# Designing a nanobody against a Chitinophaga DUF5071 domain-containing protein

Target, the DUF5071 domain-containing protein: MKRYLPKQKLDMEAVEYLQTCNFADIRQDVPALLEWLQDLNWMVGDGIGDYLRPHVNEIKEDILPILLSDDDQWKYGIVICLLYTTTVKLDEAYLPVLQRMAADPVGEEKDWELDEWAEKILRKQV

Starting nanobody, numbered sequentially rather than by an antibody scheme: QVQLVESGGGLVQAGDSLRLSCAASGLVFSLREMGWFRQAPGREREFVASIIIRYGITYGTDSVKGRFAISRDNAKNTMYLQMNSLKPEDTAVYYCAAATRLRPRGEFDYWGQGTQVTVSS

Co-folded model of the target and the binder:
Amino acid sequence: MKRYLPKQKLDMEAVEYLQTCNFADIRQDVPALLEWLQDLNWMVGDGIGDYLRPHVNEIKEDILPILLSDDDQWKYGIVICLLYTTTVKLDEAYLPVLQRMAADPVGEEKDWELDEWAEKILRKQV
Amino acid sequence: QVQLVESGGGLVQAGDSLRLSCAASGLVFSLREMGWFRQAPGREREFVASIIIRYGITYGTDSVKGRFAISRDNAKNTMYLQMNSLKPEDTAVYYCAAATRLRPRGEFDYWGQGTQVTVSS
Repeated sequence: MKRYLPKQKLDMEAVEYLQTCNFADIRQDVPALLEWLQDLNWMVGDGIGDYLRPHVNEIKEDILPILLSDDDQWKYGIVICLLYTTTVKLDEAYLPVLQRMAADPVGEEKDWELDEWAEKILRKQV
Repeated sequence: QVQLVESGGGLVQAGDSLRLSCAASGLVFSLREMGWFRQAPGREREFVASIIIRYGITYGTDSVKGRFAISRDNAKNTMYLQMNSLKPEDTAVYYCAAATRLRPRGEFDYWGQGTQVTVSS
């Protein structure tokens, strides 16, 4: 339905169209866009990450549930595509979960190196 | 089907700088990460530095931090290792490596033939 929502992992036309969209017009579909960051080997995720990266604080309510979940691969996609790579100073709402991941990784978080990435993100905020 | 060719090695004196290059060819669009490893005589191959291609995120082992810098020219599919303040302990064969998956769950799939770096005191 929406032209900017990928129909499948290789729908680069949708991702190219997304780059032309005003953020306010697509804001309601950010949760659907974030699903494409579950596996960074999905090509559409790169362009979605590029689009959302400046808006990480505006979409914290959509990102935080992922960081609090047990889907550690999705957390890795969020961290690499958005939280580490953004040039925006992160909203302090992100700090408790990043501090927990850095100090006390659980589940597969250490296997995904999320403790090291969280520490790197925290150092960038100082 | 990716080929990696290293160049830029040689004999230098301690304190000198050297720049290694690694040219990638073949199915290069499939690559997610590239890196440098080195192997000194009688030692195991060790990781030096890597770069996540899409995001330009770099990582280097502690023994070379502050002295070596990895970079990549995406248009040329060429990775570089700038080595400054070289020490005799840096003497090794330096290997270029590449991976089609990001490293937490993947290993480097492709390897170059290596280039010798020799640092005399």

Every structure and binding outcome here is a computer prediction, not a measurement.

## 1. P104K

Q: If the P104K variant were built, would we expect it to bind better than the starting design?

A: Most likely, and by a wide margin. The starting binder has no reliable docked position. With Lys104 in CDR3 it finds one, forming a salt bridge with target Glu108 and resting against Asp111 and Trp112. A long, positive side chain plausibly suits this acidic patch, though removing proline may also free the loop. This variant becomes the template for further swaps.

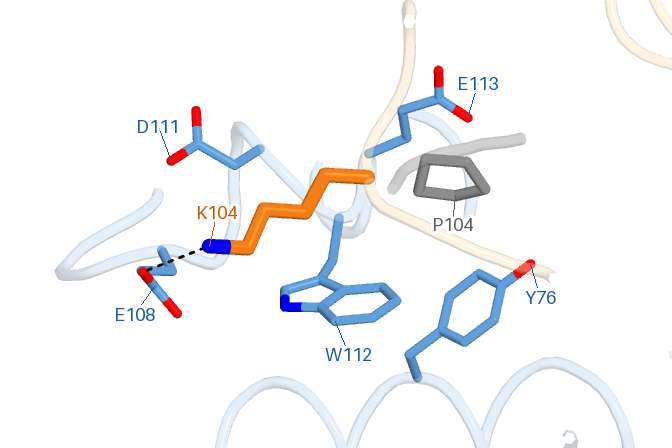
P104K, with the old side chain gray, the new one orange, and target residues, including Glu108, Asp111 and Trp112, blue. Each close-up shows one of several predicted models, with close polar atoms joined by dashes; the description keeps to bonds found in a majority of the models.

## 2. T58N

Q: How would T58N change the binder's engagement with the target?

A: It is predicted to strengthen it. Either residue at this CDR2 position hydrogen-bonds to target Lys120 through its backbone. The gains lie nearby, where binder Ile52 now meets target Trp117 and binder Ile57 meets target Thr85, so asparagine may help by adjusting the loop's shape. Asn58 joins the template.

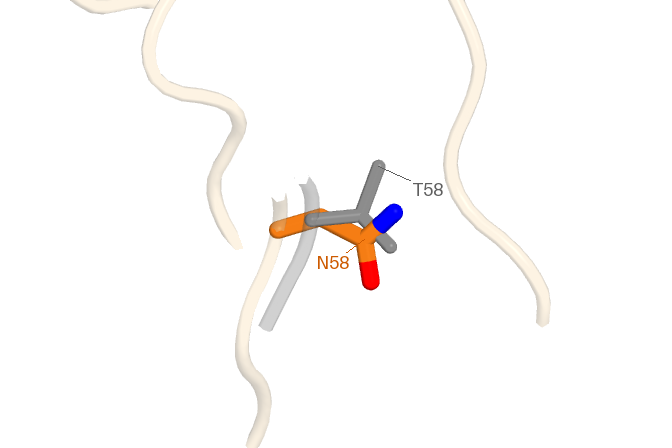
T58N, with no target residue near enough to be drawn.

## 3. R54Y and G56N

Q: What is the call on R54Y with G56N: keep, cut or indifferent?

A: Indifferent; predicted binding is about flat. In CDR2, Arg54 forms salt bridges with target Asp46 and Asp50, whereas Tyr54 lies against both and hydrogen-bonds to Asp50. Position 56 makes no lasting contact either way. Binder Asn58, Tyr59 and Lys104 lose their respective contacts with target Lys120, Glu113 and Glu108. The swaps could be individually neutral or could cancel out. The template stands.

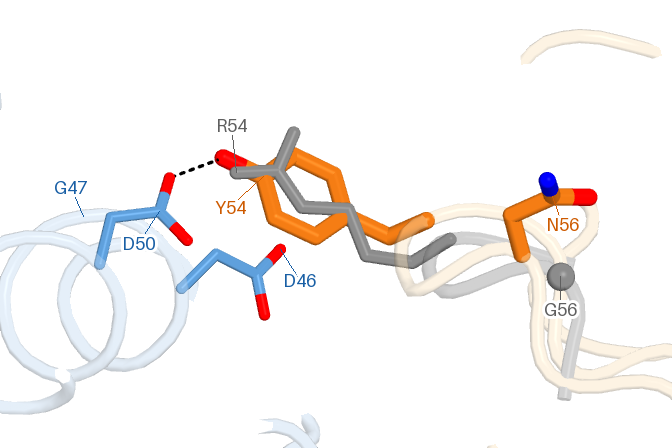
R54Y and G56N, shown with target Asp46, Gly47 and Asp50.

## 4. R32L and I52Q

Q: R32L with I52Q would impair recognition of the target. True?

A: True, and severely, in the prediction. The binder no longer docks convincingly. In the template, CDR1's Arg32 hydrogen-bonds to the backbone of target Leu40 and pairs with Asp46, while CDR2's Ile52 nestles against target Ile80 and Trp117. Leucine cannot make those polar bonds, and glutamine brings an amide to a greasy surface. Either could be responsible, and both are dropped.

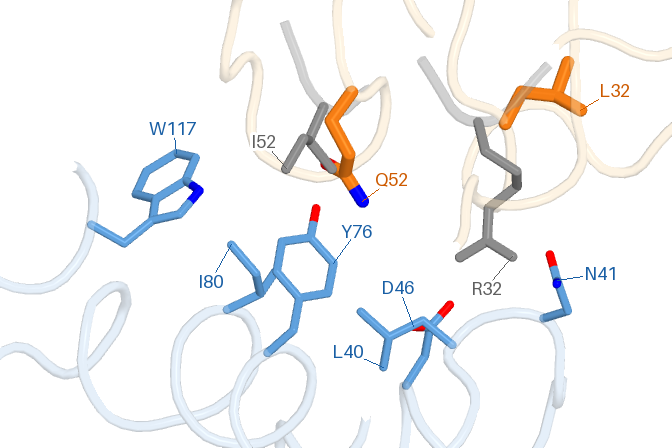
R32L and I52Q, shown with target Leu40, Asp46, Ile80 and Trp117.

## 5. N58L

Q: For binding, is N58L an improvement or a regression from the template?

A: A predicted regression. Leu58 loses the backbone hydrogen bond to target Lys120 and makes no persistent contact in its place, and binder Lys104 fits less closely against target Glu108. Since leucine has the same backbone atoms, the side chain probably influences how CDR2 sits. Asn58 stays.

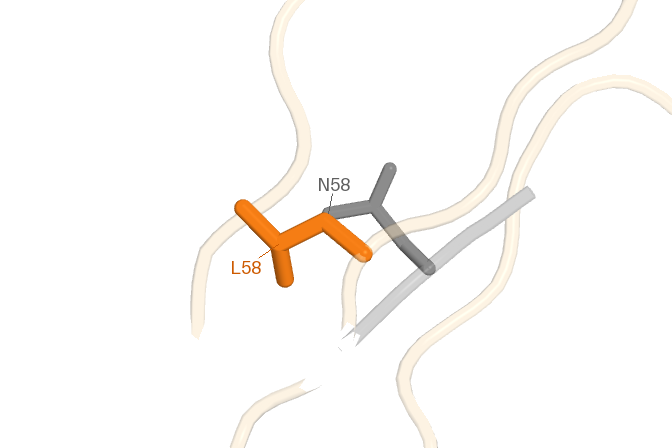
N58L, with no target residue within drawing range.

## 6. L102K

Q: Would an L102K variant be expected to outbind the template?

A: Probably not; it falls far short. Like leucine, lysine at this CDR3 position touches target Leu40 and bonds through its backbone to Asn41. It even adds a hydrogen bond and close contact with target Tyr76. But binder Arg101 loses its salt bridge to target Asp39, binder Tyr55 its hydrogen bond to Asp46, and binder Lys104 its snug fit against Glu108. A charge may be poorly tolerated in this largely nonpolar spot. Leu102 stays.

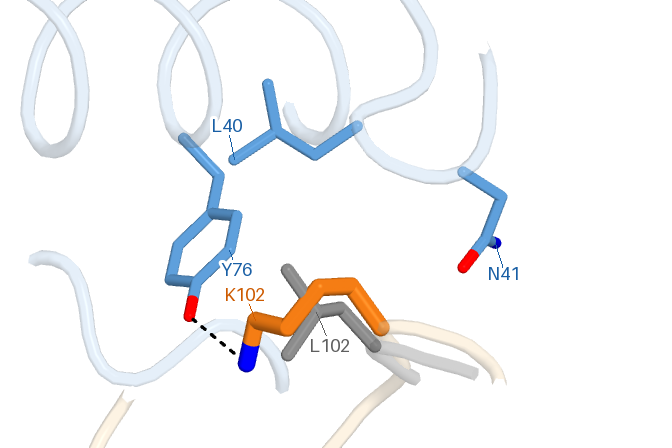
L102K beside target Leu40, Asn41 and Tyr76.

## 7. G56N and G106H

Q: What would G56N with G106H do to engagement with the target?

A: The modelled engagement grows stronger. Position 56 in CDR2 still has no stable contact. In CDR3, where Gly106 had none either, His106 leans on target Glu113 and hydrogen-bonds to it, as suits a donor beside a carboxylate. That bond is a plausible contributor, but the swaps come together and neither can take the credit alone. Both enter the template.

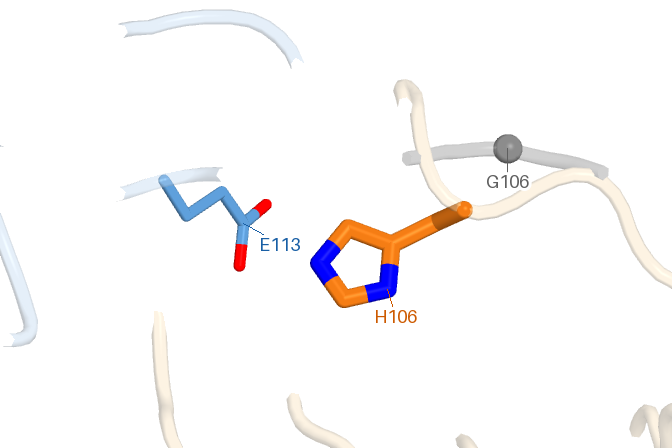
G106H beside target Glu113.

## 8. R54T

Q: Keep, cut or indifferent on R54T?

A: Cut; predicted binding worsens. Thr54 still touches target Asp46, but arginine's salt bridges to Asp46 and Asp50 are gone. Binder Tyr59 gains a hydrogen bond to target Glu113, while binder Tyr55 leaves target Thr85. Threonine is uncharged and probably too short to span both helical aspartates, which arginine and tyrosine each reach. Arg54 remains.

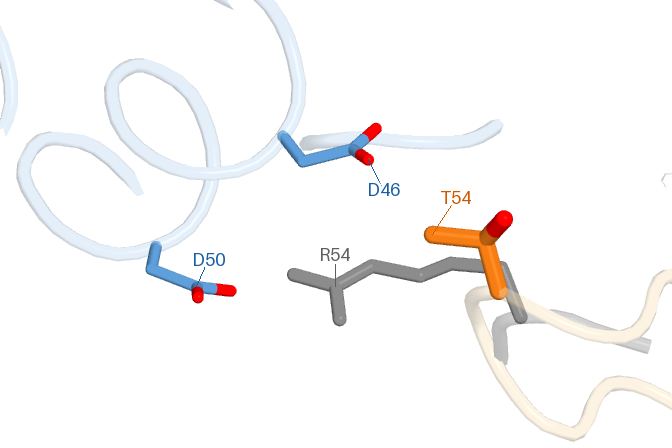
R54T beside target Asp46 and Asp50.

## 9. R32K

Q: Is it true that R32K would impair recognition?

A: Not true; recognition is predicted to improve. Lys32 gives up arginine's hydrogen bond to the backbone of target Leu40 and only grazes Leu40 and Asn41. Meanwhile Gly60, in the binder's framework, gains a backbone hydrogen bond to target Glu116. The local contacts do not explain the improvement, though a slimmer side chain may let the binder settle differently. The template takes Lys32.

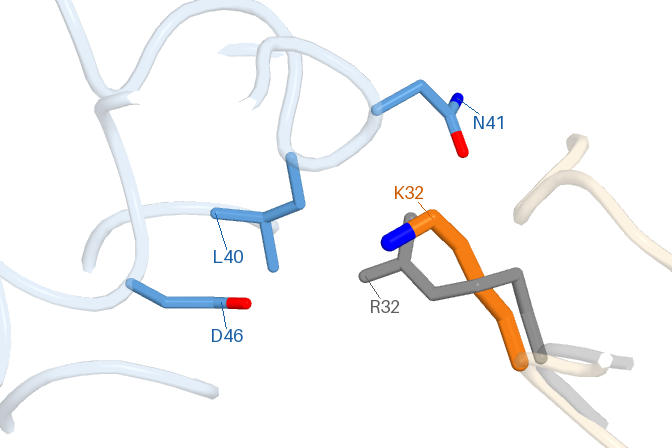
R32K near target Leu40, Asn41 and Asp46.

## 10. N58T

Q: Does N58T improve on the template's binding, or set it back?

A: It is a computed setback. Thr58 merely brushes target Trp117 and Lys120, without asparagine's backbone bond to Lys120. Binder Ile52 loses target Trp117 and binder Gly60 loses Glu116, although binder Tyr55 gains a hydrogen bond to target Asp46. Asparagine has now beaten threonine in two settings, each time with Ile52 against Trp117, which supports a role in shaping the loop. Asn58 is retained.

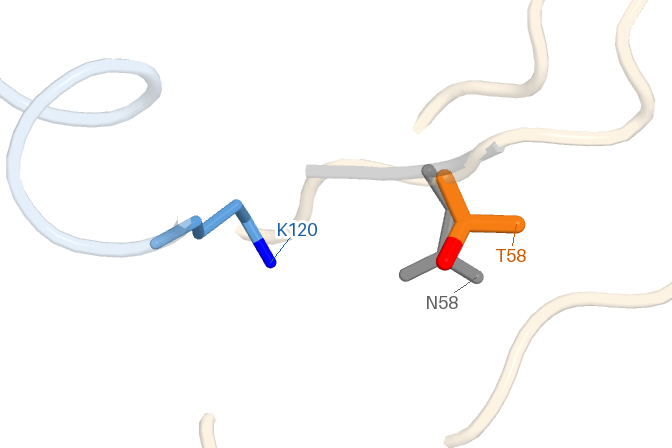
N58T near target Lys120.

## 11. R54Y and H106G

Q: Suppose we built R54Y with H106G. Would it beat the template?

A: Probably not; it is expected to bind less well. Tyr54 again trades salt bridges for contact with target Asp46 and Asp50 and a hydrogen bond to Asp50. Gly106 forfeits histidine's hold on target Glu113. Binder Tyr55 gains a bond to target Asp46, but binder Ile52, Asn58 and Tyr59 lose target Ile80, Lys120 and Glu113, respectively. Tyr54 appeared earlier in a neutral pair, so suspicion falls on losing His106, though that swap is not isolated. Neither is adopted.

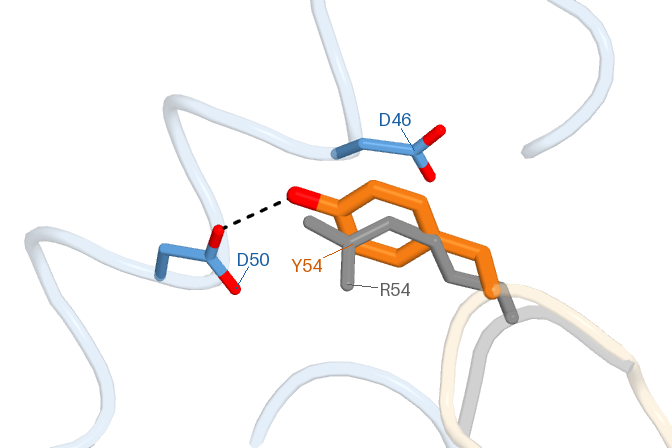
R54Y beside target Asp46 and Asp50.

## 12. Y59R

Q: How would engagement change with Y59R?

A: It is predicted to weaken. Tyr59 in CDR2 lies across target Glu113, Glu116 and Trp117. Arginine keeps Glu113 and Trp117, even forming a salt bridge with Glu113, but lets go of Glu116. Binder Gly60 also loses Glu116, and binder Leu102 loses target Tyr76, while binder Tyr55 gains a bond to target Asp46. The broad ring seems to cover this helical surface better than a flexible cation. Tyr59 stays.

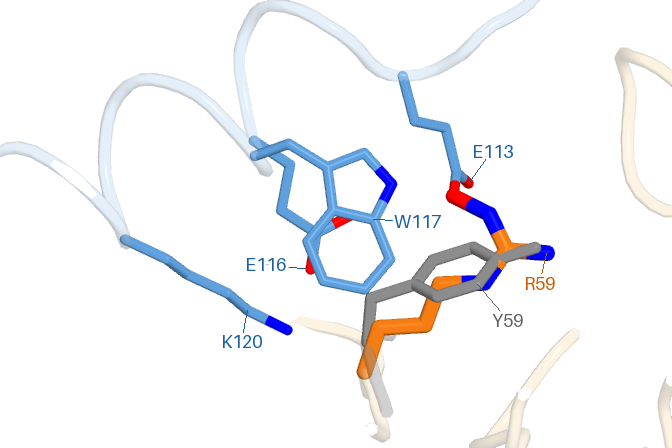
Y59R among target Glu113, Glu116, Trp117 and Lys120.

## 13. Y55N

Q: And the call on Y55N: keep, cut or indifferent?

A: Cut; predicted binding drops sharply. Tyr55 in CDR2 sits against target Ile80, Cys81 and Thr85, whereas Asn55 only skims Arg53 and Ile80. Binder Ile52, Ile57 and Asn58 lose target Trp117, Ile80 and Lys120, respectively, though binder Tyr59 gains a hydrogen bond to target Glu116. A small amide probably cannot fill this mostly hydrophobic patch or brace the loop. The template keeps Tyr55.

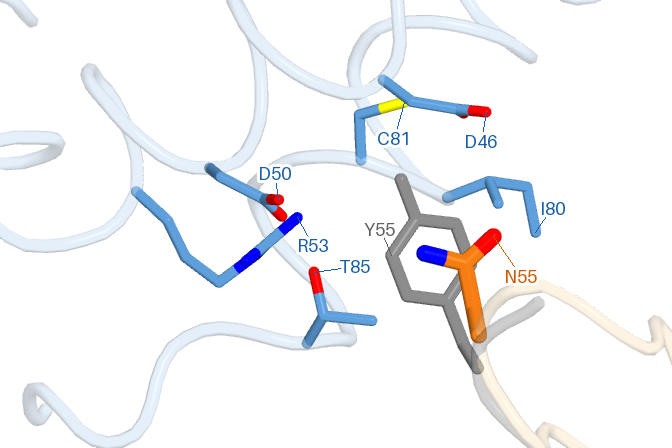
Y55N near target Arg53, Ile80, Cys81 and Thr85.

## 14. K104Y

Q: K104Y would impair recognition. True or false?

A: True; the predicted loss is large. Tyrosine still rests on target Asp111 and Trp112 but loses Glu108, salt bridge included. Binder Gly60 and Leu102 also part from target Glu116 and Tyr76. With lysine far ahead of both proline and tyrosine, positive charge looks like what this site rewards. Lys104 remains.

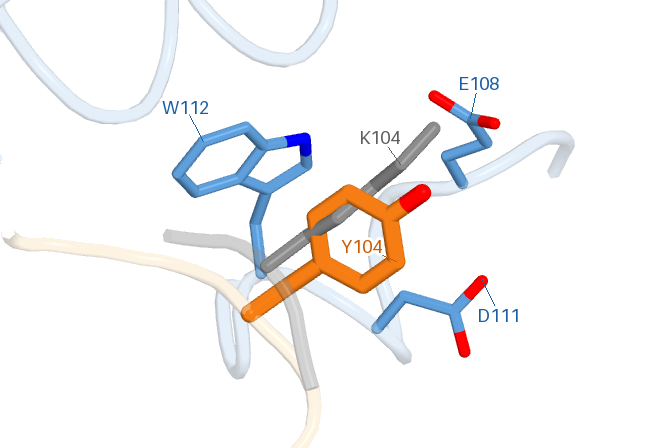
K104Y beside target Glu108, Asp111 and Trp112.

## 15. L102G

Q: Is L102G a step forward or back for binding?

A: A long step back, as modelled. Leu102 fits against target Leu40 and Tyr76 and bonds through its backbone to Asn41; glycine makes only glancing contacts. Binder Lys32 and Arg103 gain salt bridges to target Asp46 and Glu113, and binder Tyr59 reaches target Lys120. However, binder Arg54 loses its bridge to target Asp46, binder Ile57 leaves Ile80, and binder Asn58 leaves Lys120. Taken with the lysine variant, this suggests a need for uncharged bulk. Leu102 stays.

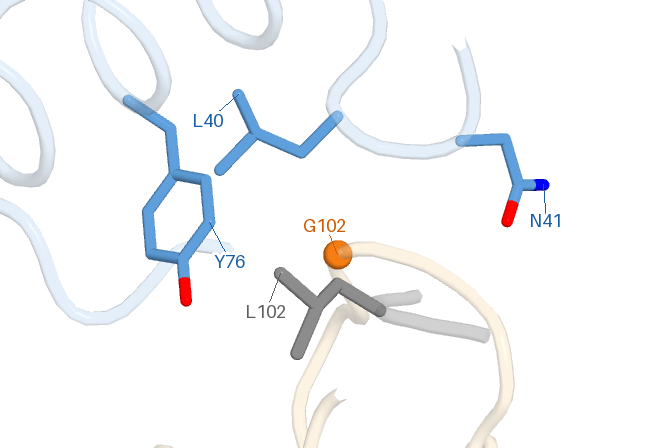
L102G near target Leu40, Asn41 and Tyr76.

## What this target wants

The best design carries R32K, G56N, T58N, P104K and G106H. It has a confidently modelled interface and is predicted to bind far better than the start.

Final sequence: QVQLVESGGGLVQAGDSLRLSCAASGLVFSLKEMGWFRQAPGREREFVASIIIRYNINYGTDSVKGRFAISRDNAKNTMYLQMNSLKPEDTAVYYCAAATRLRKRHEFDYWGQGTQVTVSS

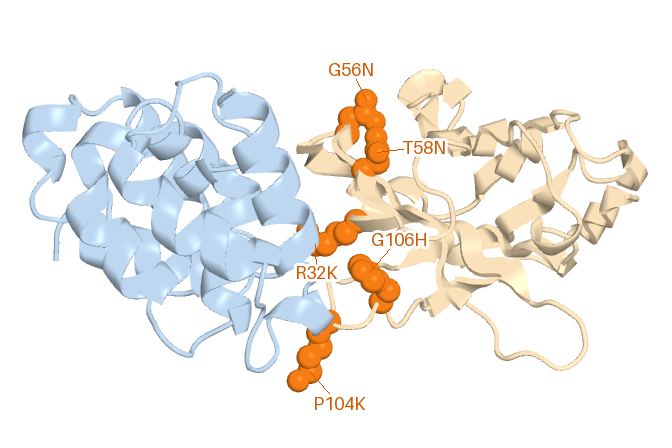
The final complex, with the target pale blue, the binder pale orange and side chains that differ from the start as orange spheres.

The predictions favor a hydrophobic core flanked by charge pairing. In CDR2, Ile52, Tyr55 and Ile57 cover the target surface formed by Ile80, Cys81, Tyr84, Thr85 and Trp117, with the binder's Tyr59 ring alongside. In CDR3, Leu102 supplies nonpolar bulk against target Leu40 and Tyr76.

Around that core, they favor positive side chains facing the target's acids: binder Arg54 at Asp46 and Asp50, and binder Lys104 at Glu108. Binder Arg101, Arg105 and framework Lys65 pair with target Asp39, Asp111 and Glu119, although those positions are untested and Lys65 also lies near the like charge of target Arg123. His106, adopted together with Asn56, offers a hydrogen bond to target Glu113. Asn58 and Lys32 seem to help indirectly.

The predictions disfavor shrinking binder positions 54, 55 or 102, replacing Lys104 with a neutral residue, and putting charge at 59 or 102. Even on this acidic target, a new salt bridge or hydrogen bond can accompany weaker predicted binding when the surrounding fit loosens.